# Reading the interface between a minibinder and a bacterial nitroreductase

The surface this binder covers is a patch of helices, strands and loops on a bacterial nitroreductase domain-containing protein. It offers exposed backbone for hydrogen bonds, arginines for salt bridges, and proline and histidine rings to rest against. The 66-residue helical minibinder meets it with both its body and its C-terminal tail.

Target sequence: MTARQADHPIDALFLNRHSPRAFTTEEIPQAELLTLMEAARWAPSASNTQPARLAWGRRGEAEFQTIAGLLVPGNRIWAERAAALVVVASQAEKEGAALTWHAFDAGAAWMSLALQAHLRGWVAHAMGGFDKEAAVQALHLPAGHALHCVVAIGRQGPAETLPEHQRPREMPNSRRPLSEVAGHGRFL

Starting binder: QYKTGEELLESAAPYMTPDERAEAEAFYAKASAEIKAEGGYSEEELQAKIIEALIKELDRMAGDHD

Predicted structure:
């Protein structure tokens, strides 16, 4: 694993934020978790429709156990040790009209939460491996809404608490060169 | 660490549903055959490549967003 290196001089925030799986036992105060979700609330959205929706629980609460029970086994084993779990969904329609950009906007909300978490010394890791049908019922997802991911939030802990097969992936990963993803006047 | 892709798969198996296990085993068999067909690898190099491929597939199956 090589250290992350930017192609251009960006703020360290964008380079250093990453998604570990190992957490300490430190609890997250409710006010702190609300602060992270407040950052998500301020994400931009198409025509300011604000389609992002969050359902949350802190470790030790029944709400947390409900969310943790939705995770596939390979995610549950590590994410149930998080300080908090947040489910990200979005309103896909309003008054019979599609909100075409709802998933794009939910992505902005997720990233805003993740950046705020990093700035406050937390780590956040989003995952798609959970039972969507069970989540609709357990979390009372309204009609016309879509589920996206579950976010595990906590203080980064030692990799040794993870199952052995997950430990090698604890290091920050890399990205494709900018020249492969950004085209001058056309798509690549 | 794991010396073979089979060791890795067996270590991960307790953390999979039966459907996920079947999917991972099918991927393992296919990736192993494809990498072996490339040729020119020592057994250690072969297993390292298989392990790398399997780790990436396990993350994909979990829906990892790192």
């Amino acid at each position: 694993m090589t250290a992350r290196q930017a192609d251009h001089p960006i703020d360290a925030l964008f380079l250093n934020r990453h998604s570990p799986r190992a957490f300490t036992t430190e609890e997250i105060p409710q006010a702190e978790l609300l602060t992270l979700m407040e950052a998500a609330r301020w994400a931009p959205s198409a025509s300011n429709t604000q389609p992002a929706r969050l359902a949350w629980g802190r470790r030790g609460e029944a709400e947390f156990q409900t969310i943790a029970g939705l995770l596939v086994p390979g995610n549950r084993i590590w994410a149930e040790r998080a300080a908090a779990l947040v489910v990200v969904a979005s309103q896909a329609e309003k008054e019979g009209a599609a909100l075409t950009w709802h998933a794009f906007d939910a992505g902005a909300a997720w990233m805003s939460l993740a950046l705020q978490a990093h700035l406050r010394g937390w780590v956040a890791h989003a995952m798609g491996g959970f039972d969507k049908e069970a989540a609709v019922q357990a979390l009372h997802l309204p009609a016309g809404h879509a589920l996206h991911c579950v976010v595990a939030i906590g203080r980064q802990g030692p990799a040794e608490t993870l199952p052995e097969h997950q430990r090698p992936r604890e290091m920050p990963n890399s990205r494709r060169p900018l020249s492969e993803v950004a085209g001058h006047g056309r798509f690549l | 660490q794991y010396k073979t892709g089979e060791e890795l798969l067996e270590s991960a198996a307790p953390y999979m549903t039966p459907d996920e296990r079947a999917e991972a085993e099918a991927f393992y068999a296919k990736a192993s055959a494809e990498i072996k067909a490339e040729g020119g690898y020592s057994e250690e190099e072969l297993q390292a490549k298989i392990i790398e491929a399997l780790i990436k597939e396990l993350d994909r199956m979990a829906g990892d967003h790192d």

All structures and outcomes here are computed predictions, judged at the interface, and none is measured. Each mutant is built from and compared with the incumbent, the best design so far. Changes always refer to the binder.

## D19→K/E20→Y

The predicted verdict on D19→K/E20→Y is weaker binding. Both positions lie in helix 2, where D19 has no stable partner and E20 only grazes target V72 and P73. The mutant cannot be placed reliably on the target, and such sparse starting contacts do not explain why.

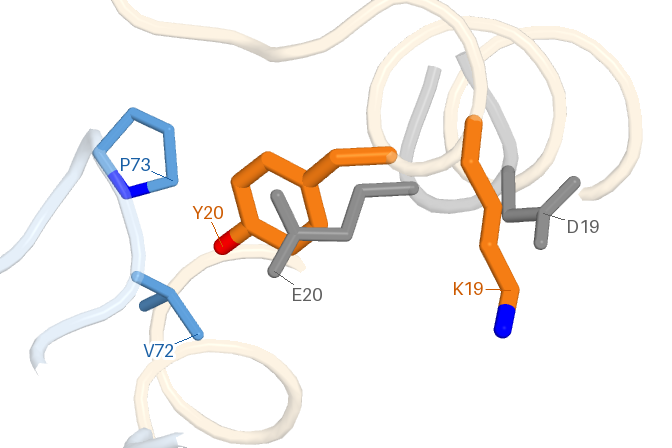
D19→K/E20→Y near target V72 and P73, with old side chains gray, new ones orange and target residues blue. Each close-up shows one of several predicted models, with close polar atoms joined by dashes; the text goes by what most predictions agree on, which may be fewer bonds.

## Q1→I/G63→H/H65→N

With Q1→I/G63→H/H65→N introduced, modelled affinity falls. The incumbent's Q1 hardly reaches the target, but its tail residues G63 and H65 pair backbone to backbone with target G128 and A126. No dependable pose emerges. A side chain in place of glycine may crowd that pairing, though this change is not tested alone.

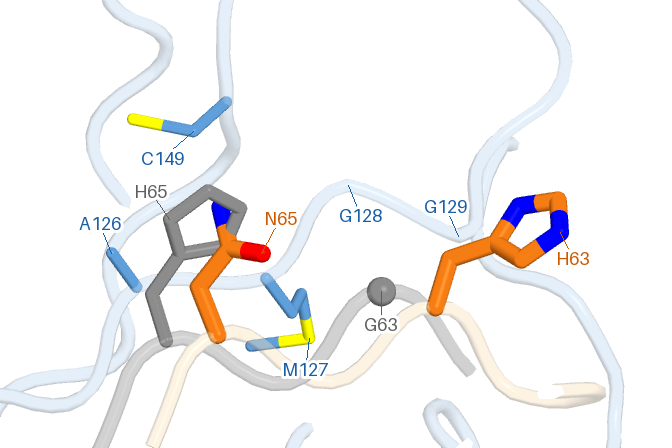
G63→H and H65→N beside target A126, M127 and G128.

## Y15→K/D59→I/D64→Y

The Y15→K/D59→I/D64→Y mutant is expected to bind worse. In the incumbent, loop residue Y15 lies against target I77, P163 and H165, while D59 in helix 3 and D64 in the tail form salt bridges to target arginines. The mutant's placement is uncertain, plausibly because an aromatic ring and both acids go at once.

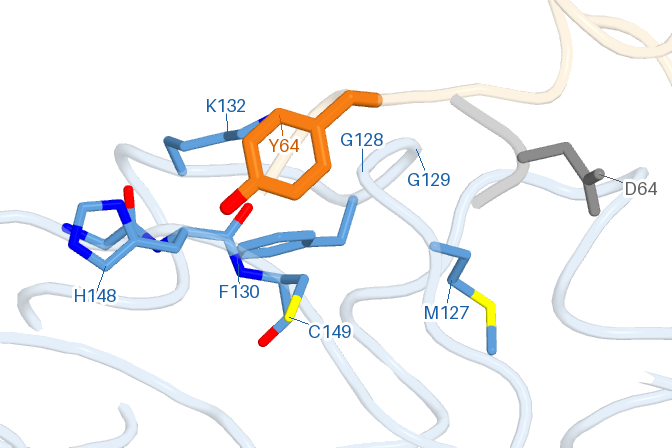
D64→Y, laid onto the earlier design's pose, near target M127, F130 and H148.

## Q1→Y/Y2→N/Y15→Q

Q1→Y/Y2→N/Y15→Q makes the binder less sticky in the prediction. Binder Y2, near the N-terminus, and Y15 both originally lean on target H165. Smaller amides probably replace those rings poorly, but there is no trustworthy pose to confirm it.

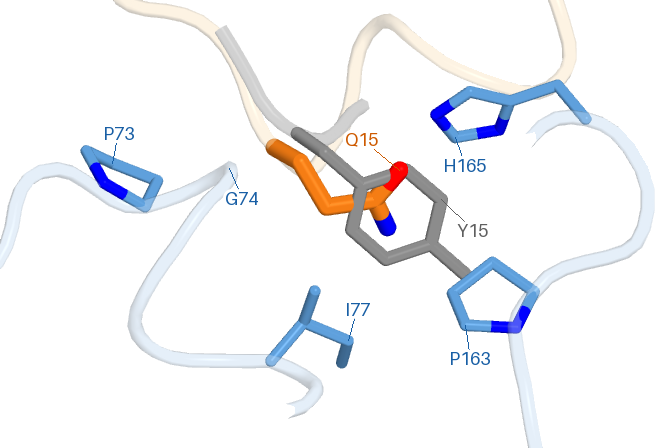
Y15→Q among target G74, I77, P163 and H165.

## Y2→F/A62→Y/H65→W

For Y2→F/A62→Y/H65→W, the computed verdict is steady binding. Binder F2 stays against target H165 but loses the tyrosine's hydrogen bond. Y62, ending helix 3, adds packing with target V72 and G74, and binder W65 extends onto target M127, G128 and C149. Added contact need not mean improvement, and the starting design remains the incumbent.

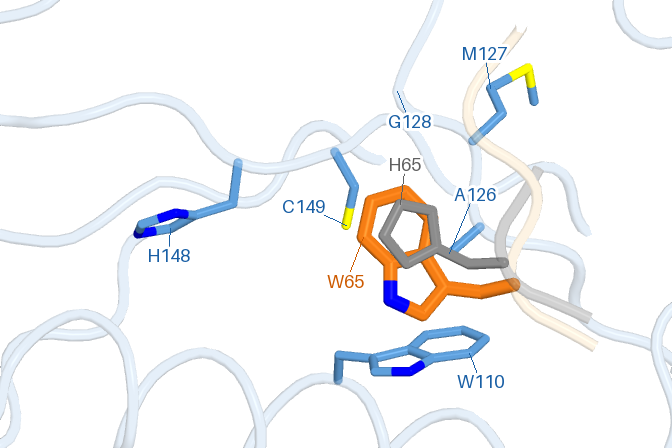
H65→W beside target A126, M127, G128 and C149.

## S11→A/A12→Y/H65→S

Predicted affinity drops with S11→A/A12→Y/H65→S. In the incumbent's helix 1, S11 brushes target H165 and A12 sits against it, while tail residue H65 rests on target A126. The new complex is too uncertain to show which change is responsible.

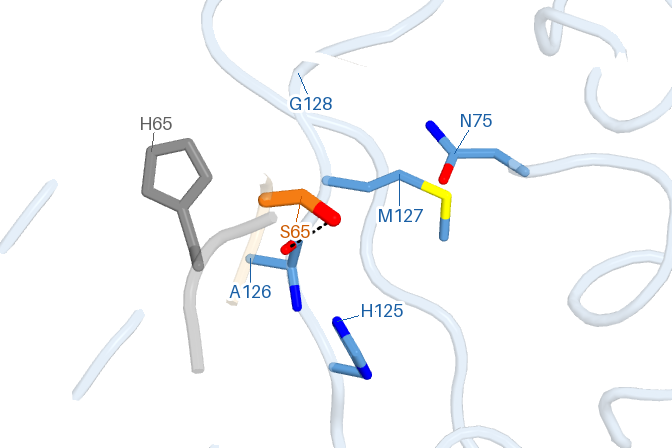
H65→S near target H125, A126 and M127.

## A12→Y/M61→L/D64→N

The A12→Y/M61→L/D64→N mutant is predicted to bind far better. Where alanine reaches only target H165, binder Y12 also spans target P73 and I77 and hydrogen-bonds to H165. In the tail, N64 trades the salt bridge with target R21 for a hydrogen bond, keeps the bond to target H125 and adds another to target N75. An amide both donates and accepts hydrogen bonds, which may suit this mixed polar site.

L61 in helix 3 only skims the target, and binder Y2 loses its hold on target H165. The credit cannot be divided, and all three changes pass into the new incumbent.

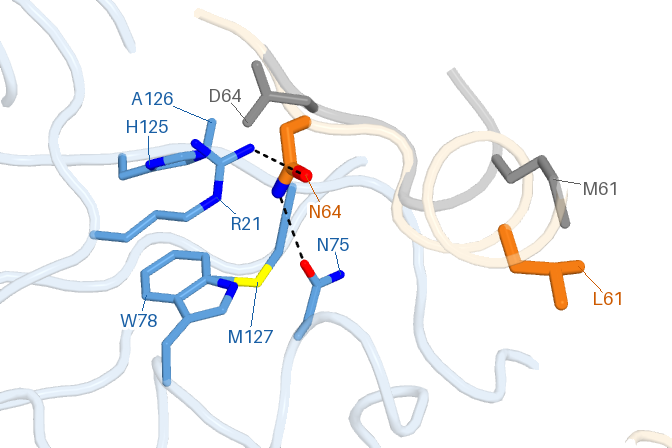
D64→N and M61→L, with target R21, N75, W78 and H125.

## Q1→Y/N64→H

Q1→Y/N64→H leaves the modelled binder far less sticky. Position 1 keeps its backbone hydrogen bond to target E164, so suspicion falls on the tail. Binder H64 lies against target R21, W78 and H125 but loses the hydrogen bonds to R21 and N75, suggesting that ring packing is a poor substitute for the amide's network.

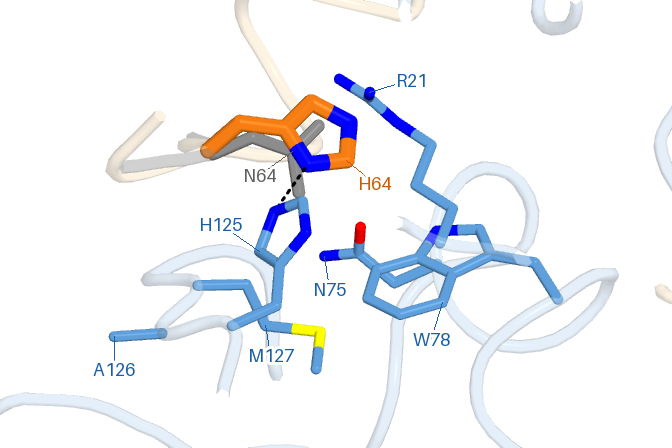
N64→H among target R21, N75, W78 and H125.

## Y12→L/T17→R/D59→L

The verdict on Y12→L/T17→R/D59→L is worse predicted binding. Binder L12 retains only target I77 from the tyrosine's partners, and L59 touches target R169 without the salt bridge. Binder loop residue R17 gains a hydrogen bond to the backbone of target G69 but brings positive charge close to target R76. Any of these could contribute.

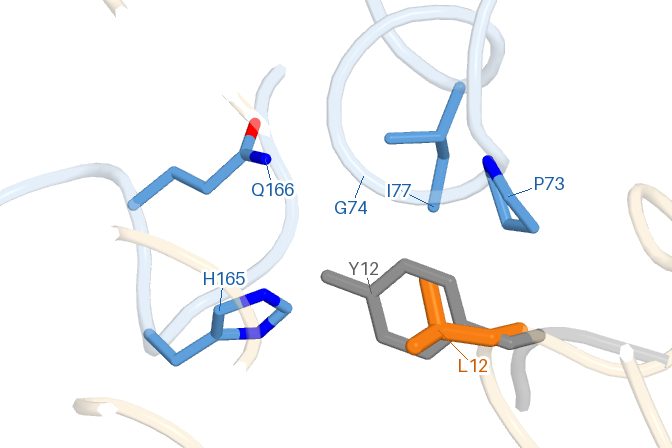
Y12→L beside target P73, I77 and H165.

## E20→Q/H65→W

With E20→Q/H65→W, computed affinity falls sharply. In this incumbent, E20 rests on target P73 and forms a salt bridge with target R76, whereas neutral Q20 makes no lasting contact. Binder W65 keeps the histidine's backbone bonds and broadens its packing, so disengaging position 20 seems the likelier cause.

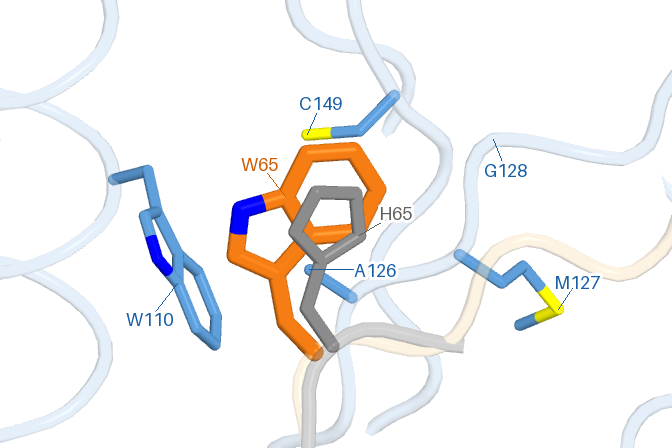
H65→W near target W110, M127 and C149.

## M16→W/I55→W/H65→E

The M16→W/I55→W/H65→E mutant is expected to bind much worse. Beforehand, binder loop residue M16 contacts target P73, I55 in helix 3 contacts target H165, and binder H65 covers target A126 and M127. No reliable pose follows. The tryptophans may be too bulky, or glutamate may be unwelcome against nonpolar side chains.

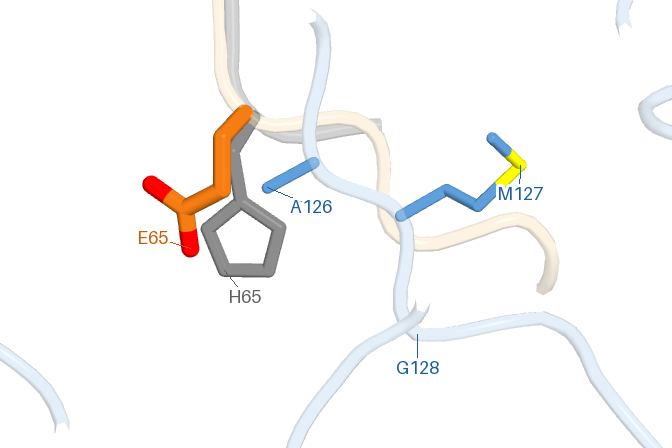
H65→E beside target A126, M127 and G128.

## L8→F/E20→Y

L8→F/E20→Y renders the binder stickier in the prediction. In helix 1, F8 settles against target H165, which leucine scarcely reaches. Binder Y20 gives up the salt bridge to target R76 but lies across target V72 and P73, so unlike glutamine it may repay the lost charge with nonpolar contact. Although some packing by binder Y12, Y15 and M16 lapses, both changes carry forward in the new incumbent.

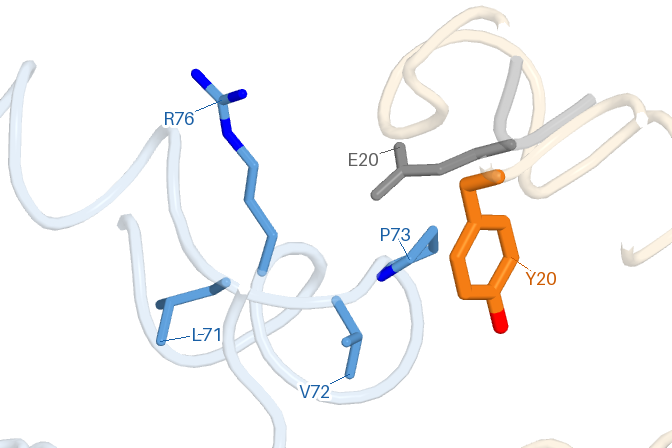
E20→Y with target L71, V72, P73 and R76.

## E7→D/L58→D/H65→S

Modelled binding holds steady for E7→D/L58→D/H65→S. Position 7 in helix 1 stays out of contact, and position 58 in helix 3 stays marginal. Binder S65 loses packing with target M127 but preserves the backbone bonds to target S19 and A126, which may explain the tolerance. The incumbent stays.

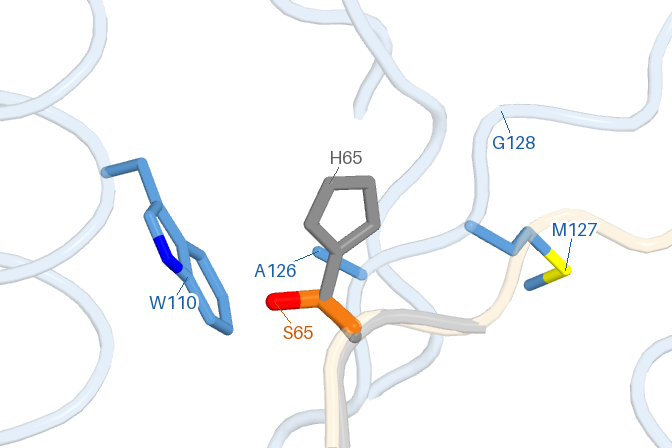
H65→S near target W110, A126 and M127.

## A62→Y/H65→N

With A62→Y/H65→N in place, predicted affinity drops steeply. The incumbent's A62 uses its backbone to bond with target N75 and G129, as its H65 does with target S19 and A126. The mutant has no convincing placement. Tyrosine fits at 62 in an earlier background, so bulk alone is an incomplete explanation.

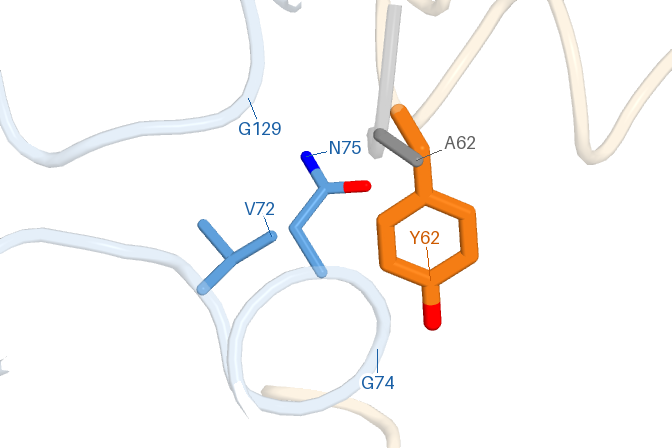
A62→Y among target V72, G74, N75 and G129.

## K36→A/L58→F/H65→S

The K36→A/L58→F/H65→S mutant is computed to bind about as well as the incumbent. Position 36 in helix 2 has no stable target contact either way, and binder F58, like leucine, only brushes the surface near target G74. Binder S65 again keeps its backbone bonds while shedding some packing. None of these changes is retained.

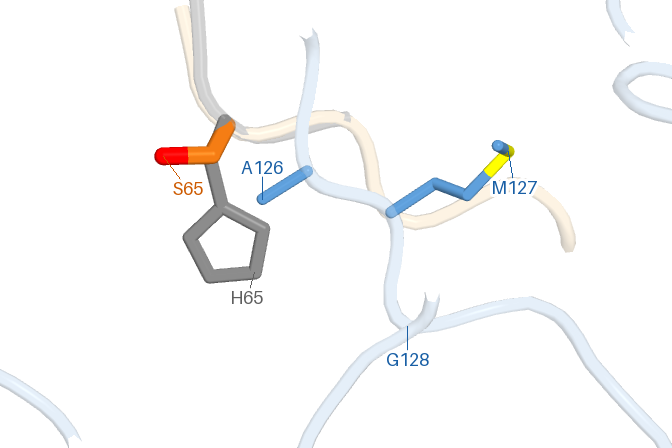
H65→S alongside target A126, M127 and G128.

## D19→K/H65→W

D19→K/H65→W is predicted to make the binder stickier. Where aspartate has no partner, binder K19 forms a salt bridge with target D131. Binder W65 keeps the backbone bonds and spreads its larger ring onto target G128 and C149, while binder Y20 gains a hydrogen bond to the backbone of target L70. Both changes are kept, though their separate contributions are unknown.

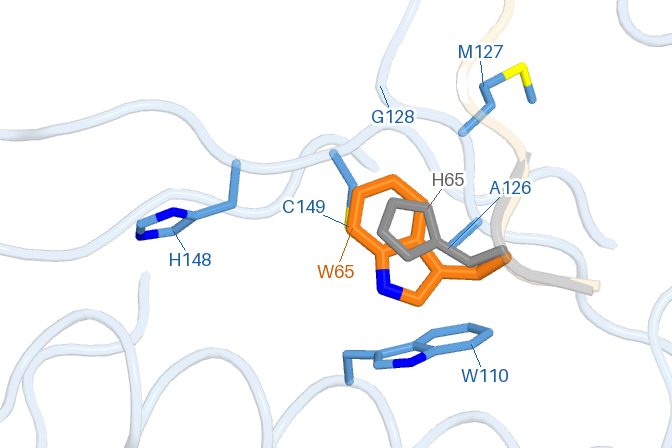
H65→W with target A126, M127, G128 and C149.

## What this target wants

The best design carries L8→F/A12→Y/D19→K/E20→Y/M61→L/D64→N/H65→W and is predicted to bind far better than the start.

Final binder: QYKTGEEFLESYAPYMTPKYRAEAEAFYAKASAEIKAEGGYSEEELQAKIIEALIKELDRLAGNWD

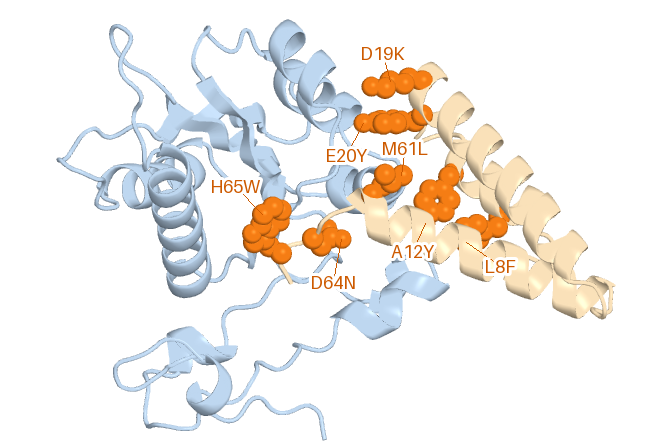
The final complex, with the target pale blue, the binder pale orange and side chains that differ from the start as orange spheres.

The predictions favor a tail whose backbone pairs with target A126, G128 and G129, with alanine at binder position 62, glycine at 63 and asparagine at 64 to engage target R21, N75 and H125. Tryptophan at 65 packs most broadly, though it does not guarantee a gain, and serine is tolerated in later backgrounds.

On the binder's body, they favor aromatic rings at 8, 12, 15 and 20, covering target H165 and the stretch from V72 to I77, with binder M16 and I55 alongside. Charges are best kept complementary, with binder K19 facing target D131, and binder D59 and D66 facing target R169 and R21.

The predictions disfavor combinations that put rings at binder positions 63 or 64, asparagine or glutamate at 65, or tryptophan at 16 and 55, as well as those that remove Y12, Y15 or D59 or leave position 20 without a partner. Context matters too: K19 and Y20 together weaken predicted binding in the starting design, yet both belong to the best one.